# Side-chain replacements in a minibinder against the thioredoxin domain of rice TDX

The target was the thioredoxin domain of TPR repeat-containing thioredoxin TDX from Oryza sativa subsp. japonica.

Target sequence: EKQRKHAEEVSAASAALKDGDVIAIHSSSELDTKLKAASSLSRLVVLYFTAAWCGPCRFIGPVCKSLAEKHRNVVFLKVDIDELNSVAYRWNVSSVPSFFFVRNGKEIDKVVGADKNGLERKVAQHGS

Starting binder sequence: GPSAEEAAYFRMLKRKARELLAEREYEELAQAMDLLMFLGRRYGLERRARRFQREVARAVRAQ

Predicted complex (target, then binder):
């Protein structure tokens, strides 16, 4: 019973996530679901805040996608601050792009700005 | 006018900008002010955003 229930939980959490890509988030409920799934699998989340008008995001977005492909054990989520102002407020986003490193639903680190080297370093640091 | 969520976010940005100003973190302050001015226009708060921008500018000069 305990092993069967655990296997069902792992399967459900895995089904909620898409490895190797950046998952676009379109509601607060979806974000909560993904964060919960990643936490149940003990996986690092990189939560990327962007906006359509953000020039530097055009540079760092492809870097983020490449990192997702390389670090398949890390969950990459993307939030557009114009689409989800309440999420941006909740995470105290004061500039874009911003990247929050999250474990067990809690921020453990952050990168502000289109800092390719910083982002790569911290994904490698926290993603093992 | 802004929704309750938009107004809350705008207020948070002002608070963050004041914190960055106090810490003399001028590069981050400039980024926060850029976002605040952009969202002020989108939320219908442009007059308030411009007033705050002038307040910040005066405070920077006084430092």

All structures and outcomes were computed from models of the binding interface, not measured.

## 1. Y43→F

The Y43→F variant was predicted to bind the target better than the starting design. The tyrosine, on the binder's second helix, had only grazed target N85, whereas phenylalanine rested against it. Binder E5 also gained contact with target Y89, and binder F38 with target D82. This closer packing may have outweighed the loss of the salt bridge from binder R42 to target D82. The variant became the current lead.

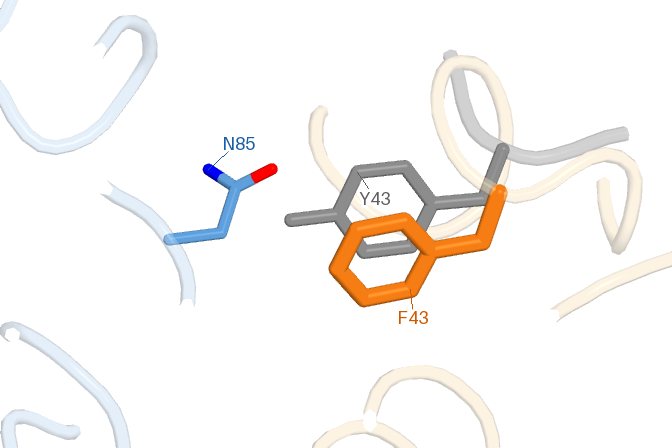
Y43→F beside target N85, with the old side chain in gray, the new one in orange and the target in blue. These views use one predicted model apiece and draw its polar contacts as dashes; the discussion ignores those that don't recur across predictions.

## 2. F38→K

Introduced into the second helix, F38→K was a major setback for predicted binding. The phenylalanine had lain against target W53 and D82, and with lysine the binder could not be placed reliably. Although lysine could in principle pair with the aspartate, it was probably a poor substitute for a ring beside the tryptophan.

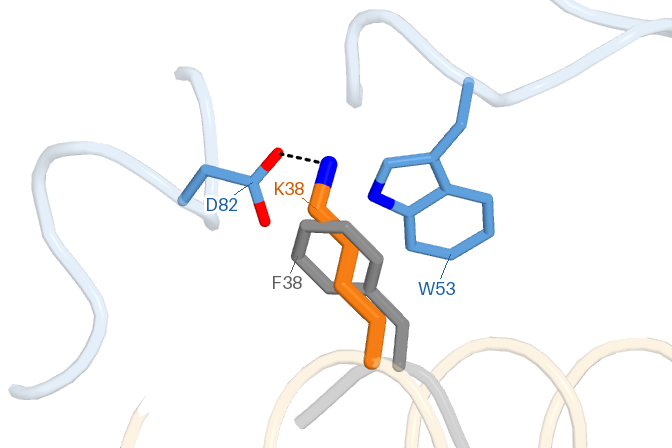
F38→K with target W53 and D82.

## 3. E28→Y

In modelled binding, E28→Y made the binder far inferior to the current lead. This second-helix glutamate had made only marginal contact with target V112, yet the variant had no dependable binding mode. So light a contact did not explain the loss.

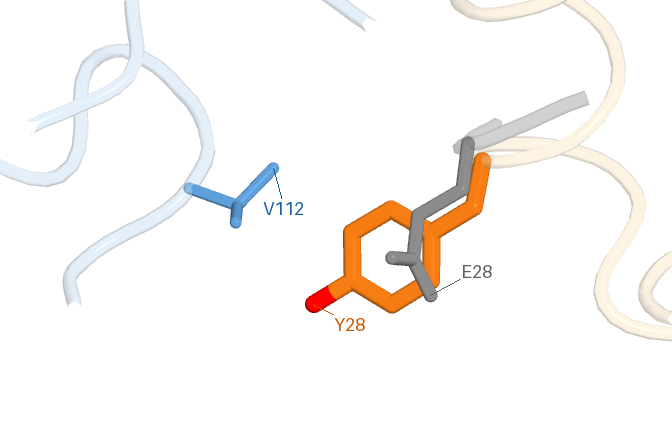
E28→Y with target V112.

## 4. F38→H

The predicted grip of the F38→H variant on the target tightened greatly. Histidine kept the packing against target W53 and D82 and added hydrogen bonds to both. Binder R42 regained its salt bridge with target D82, and binder E5 formed a hydrogen bond to target S86. A flat ring that can both donate and accept hydrogen bonds apparently suited this partly aromatic, partly acidic patch. The replacement was carried forward.

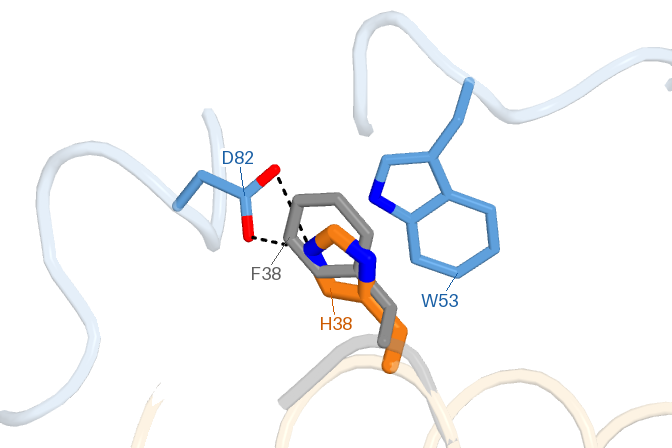
F38→H with target W53 and D82.

## 5. Y9→V

The Y9→V variant was expected to bind far worse than the current lead. On the first helix, the tyrosine had packed against target A88 and Y89 and hydrogen-bonded to the backbone of target V93. Valine gave no credible placement, presumably because it lacks both the reach and the hydroxyl.

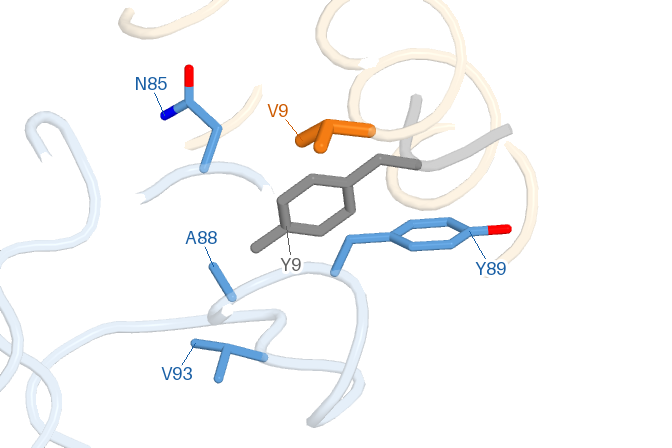
Y9→V with target N85, A88, Y89 and V93.

## 6. E28→A

E28→A was a severe setback for computed binding. In the current lead the glutamate lay against target V112, and alanine left the binder's position uncertain. Since both a larger and a smaller side chain had fared badly, the shape or charge of glutamate may have mattered, although no salt bridge was seen.

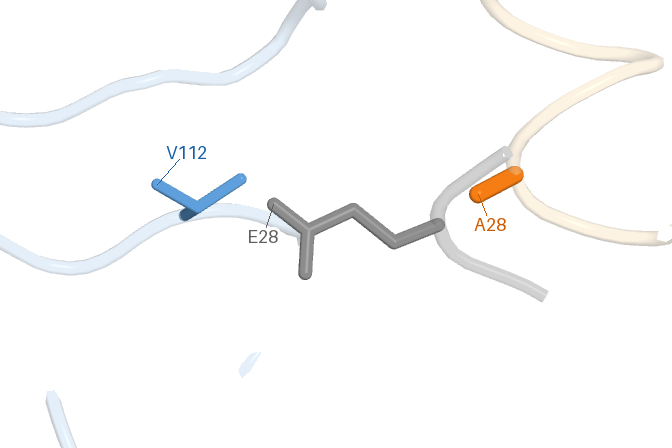
E28→A with target V112.

## 7. Y9→I/K16→Y/F43→L

Together, Y9→I/K16→Y/F43→L made the binder far inferior to the current lead in predicted binding. Binder Y9 had engaged target A88, Y89 and V93, binder K16 on the same helix had met target S94, and binder F43 had met target N85. No reliable complex emerged, and this variant alone could not apportion the loss among the replacements.

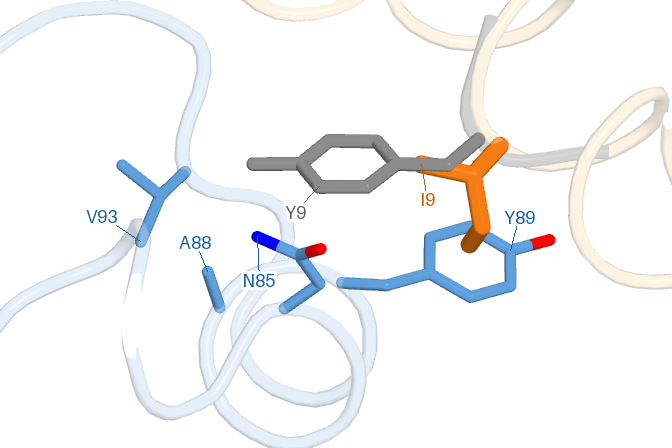
Y9→I with target N85, A88, Y89 and V93, the variant superimposed on the earlier design's pose.

## 8. Y9→R

The modelled grip of the Y9→R variant loosened sharply. Arginine still lay against target A88 and Y89, but it hydrogen-bonded to target N85 instead of the V93 backbone. Binder L35 also lost contact with target V93 and S95. A long polar side chain thus seemed insufficient without the tyrosine's ring or its link to that target loop.

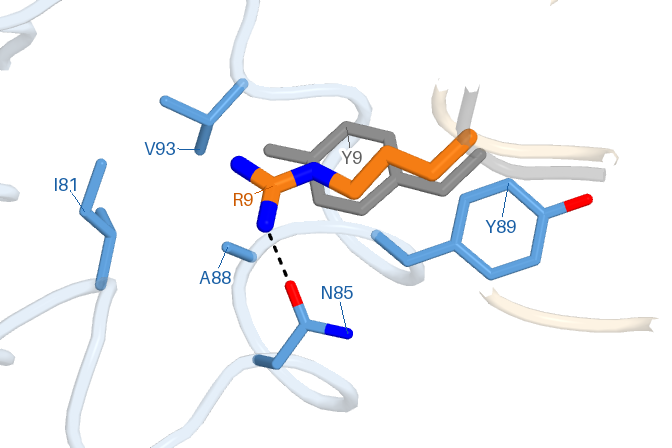
Y9→R with target I81, N85, A88, Y89 and V93.

## 9. Q31→H

The Q31→H variant was predicted to bind about as well as the current lead. The second-helix glutamine had skimmed target S94, S95 and G113, and histidine skimmed only the serines. Neither side chain engaged firmly, which probably explained the indifference. The replacement was not kept.

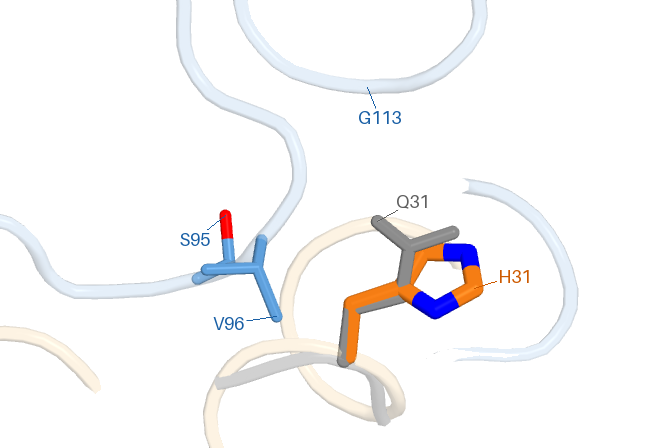
Q31→H with target S95, V96 and G113.

## 10. Y9→I

Introduced alone, Y9→I was a large setback for predicted binding. Without the tyrosine that had engaged target A88, Y89 and V93, the binder had no well-defined placement. As with valine, a branched aliphatic group apparently could not stand in for a hydroxyl-bearing ring. This replacement could have sufficed for the loss in variant 7, leaving the effects of its companions unknown.

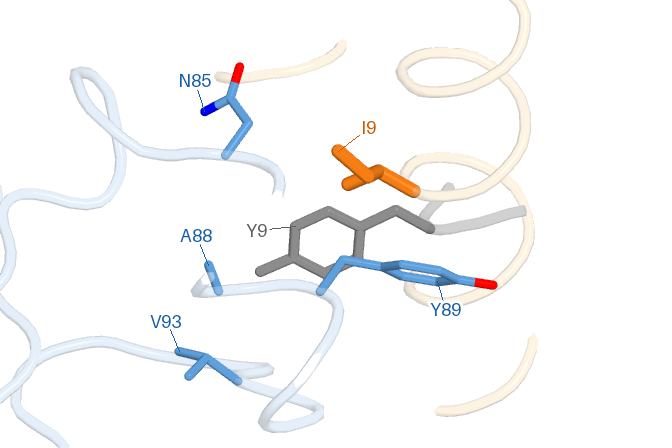
Y9→I with target N85, A88, Y89 and V93.

## 11. L35→F

In computed binding, L35→F made the binder inferior to the current lead. From the second helix, leucine had nestled among target W53, I81, V93, S94 and S95. Phenylalanine kept these partners and also reached target V96, so lost contacts did not explain the decline. The larger, rigid ring may have fitted the space less comfortably.

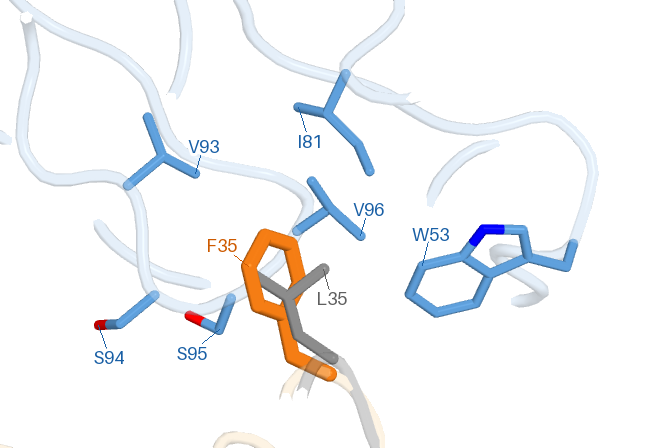
L35→F with target W53, I81, V93, S94, S95 and V96.

## 12. F43→E

The predicted grip of the F43→E variant weakened greatly. Phenylalanine had rested on target N85, whereas glutamate found no lasting partner. Binder E5 lost its hydrogen bond to target S86 and its packing with target Y89, and binder K16 parted from target S94. A ring at position 43 may therefore have helped to seat the first helix as well.

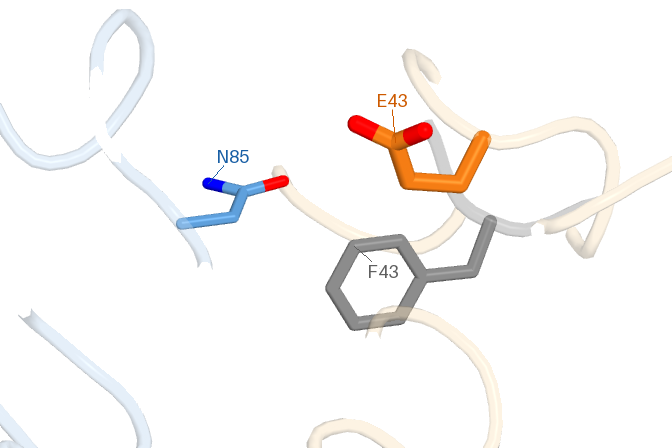
F43→E with target N85.

## 13. R42→M

The R42→M variant was computed to bind far worse than the current lead. This second-helix arginine had held target D82 through packing, a salt bridge and a hydrogen bond to its backbone. Methionine preserved only the packing, and binder E5 lost its hydrogen bond to target S86. The aspartate appeared to need a charged, hydrogen-bonding partner.

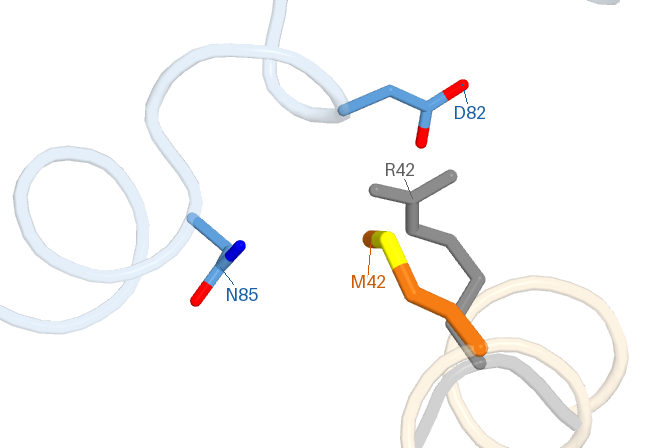
R42→M with target D82 and N85.

## 14. R42→V

R42→V was a setback for modelled binding. Valine gave up all the arginine's interactions with target D82 and made no persistent contact of its own, again suggesting that the polar pairing mattered. The contacts did not explain why it cost less than methionine.

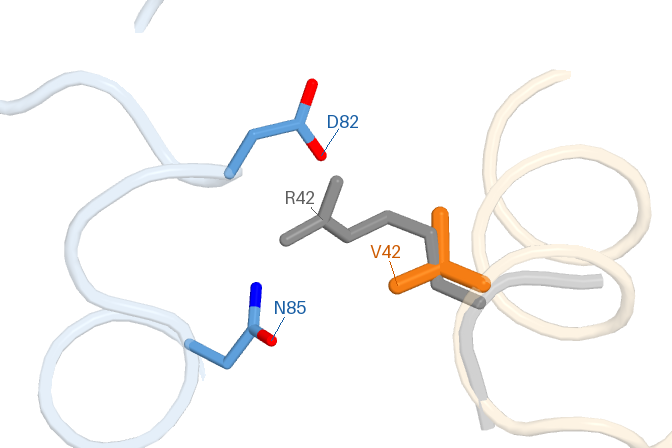
R42→V with target D82 and N85.

## 15. F43→Y

In predicted binding, F43→Y left the binder on par with the current lead. Unlike in the starting design, tyrosine now packed against target N85 and hydrogen-bonded to it. However, binder L35 lost contact with target I81, V93 and S95, which may have offset the gain. The current lead kept phenylalanine.

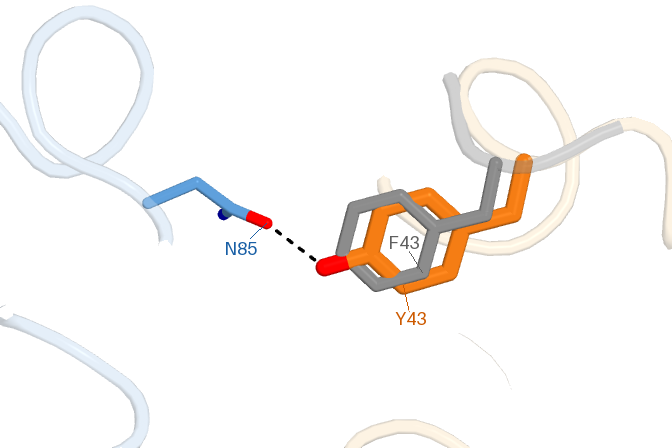
F43→Y with target N85.

## 16. M12→Q/E28→M/L35→A

The computed grip of the M12→Q/E28→M/L35→A variant loosened drastically, and the binder sat differently on the target. On the first helix, M12 had lain against target Y89 and N92, but glutamine held no stable contact. Alanine at position 35 only brushed target W53. Methionine at position 28, where glutamate had met target V112, took over the leucine's former site among target W53, I81, V93, S94 and S95 and also reached V96. The binder may have shifted to refill that site, but no single replacement could be blamed.

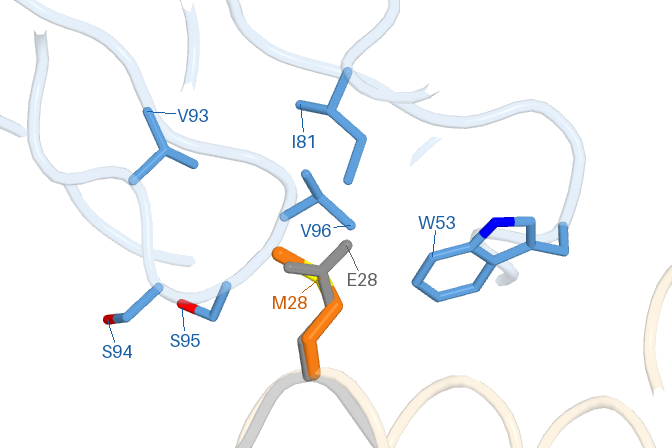
E28→M with target W53, I81, V93, S94, S95 and V96, the old binder superimposed on the new pose.

## 17. Q31→L/A32→T/F43→Y

The Q31→L/A32→T/F43→Y variant was predicted to bind better than the current lead. Leucine at position 31 kept the glutamine's glancing contacts and added equally light ones with target P56, V96 and V112. Next to it on the second helix, alanine had only grazed target S94 and S95, whereas threonine hydrogen-bonded to the S94 backbone. Binder Y43 added a hydrogen bond to target N85, while binder L35 lost contact with target I81 and V93.

Because F43→Y alone had been neutral, the gain probably involved position 31, position 32 or both. The new backbone hydrogen bond was a plausible cause but was not isolated. All three replacements were carried forward.

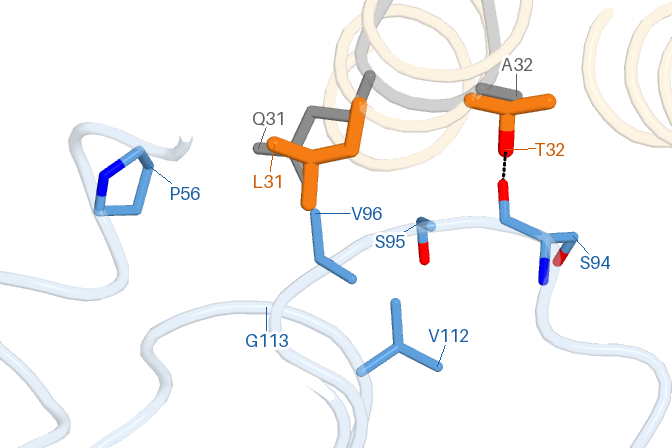
Q31→L/A32→T with target P56, S94, S95, V96, V112 and G113.

## 18. H38→L

Introduced into this new lead, H38→L was a major setback for predicted binding. Leucine still touched target W53, but it lost the histidine's hydrogen bonds and its contact with target D82. Binder R42 also lost its hydrogen bond to that aspartate's backbone, and binder L35 parted from target S95. Hydrophobic contact alone seemed inadequate at this patch.

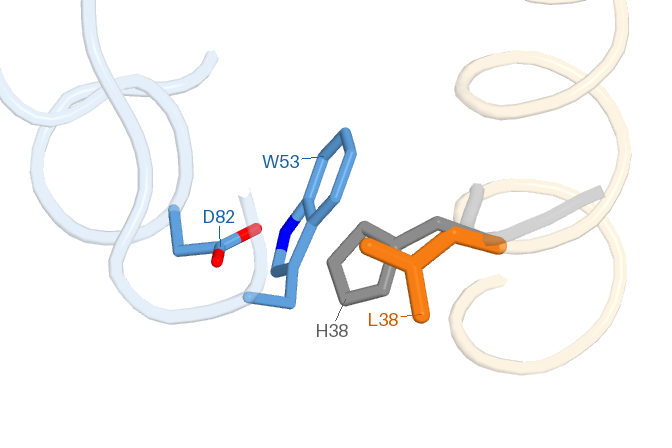
H38→L with target W53 and D82.

## 19. H38→M

In modelled binding, H38→M made the binder inferior to the current lead. Methionine likewise packed only against target W53, without the histidine's hydrogen bonds to target W53 and D82. The penalty was smaller than with leucine, perhaps because the flexible, unbranched chain left neighbouring contacts intact.

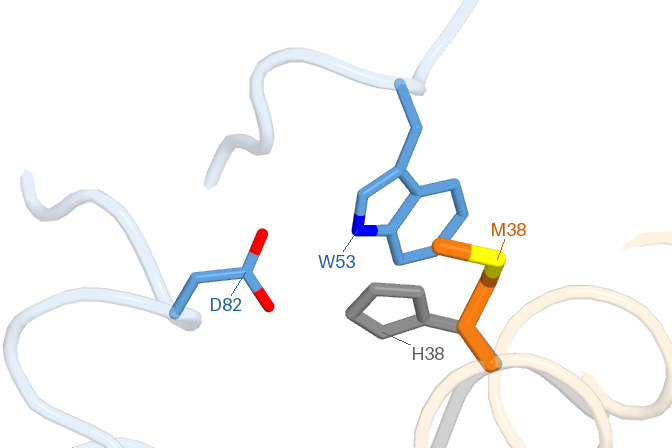
H38→M with target W53 and D82.

## Final design and target preferences

Variant 17 was the best overall, with a confidently modelled interface and far better predicted binding than the starting design. Its net replacements were Q31→L/A32→T/F38→H, position 43 having returned to tyrosine.

Final binder sequence: GPSAEEAAYFRMLKRKARELLAEREYEELALTMDLLMHLGRRYGLERRARRFQREVARAVRAQ

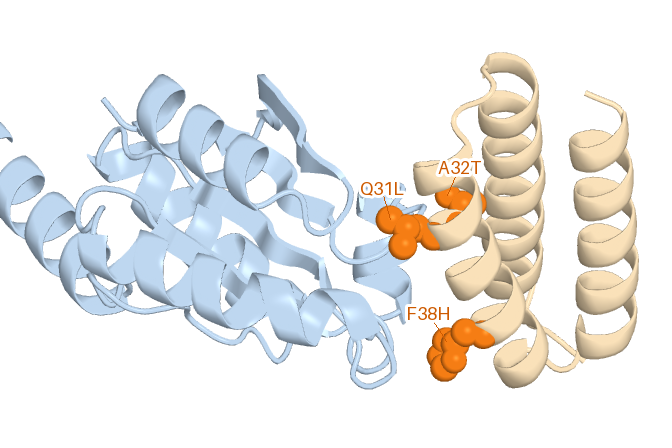
The final complex, with the target in pale blue, the binder in pale orange and the side chains that differ from the start as orange spheres.

The predictions favored side chains that combined packing with well-placed polar bonds. These were histidine at binder position 38 against target W53 and D82, arginine at 42 paired with target D82, and tyrosine at 9 lying on target A88 and Y89 while reaching the V93 backbone. They also preferred leucine to phenylalanine at 35, glutamate at 28 beside target V112, and either phenylalanine or tyrosine at 43 against target N85. Threonine at 32, bonded to the target S94 backbone, was favored in combination with binder L31 and Y43, and position 31 also tolerated histidine.

The models disfavored valine, isoleucine or arginine at binder position 9, alanine or tyrosine at 28, nonpolar side chains at 42 and glutamate at 43. At 38, lysine and every purely hydrophobic side chain tried fell short of histidine.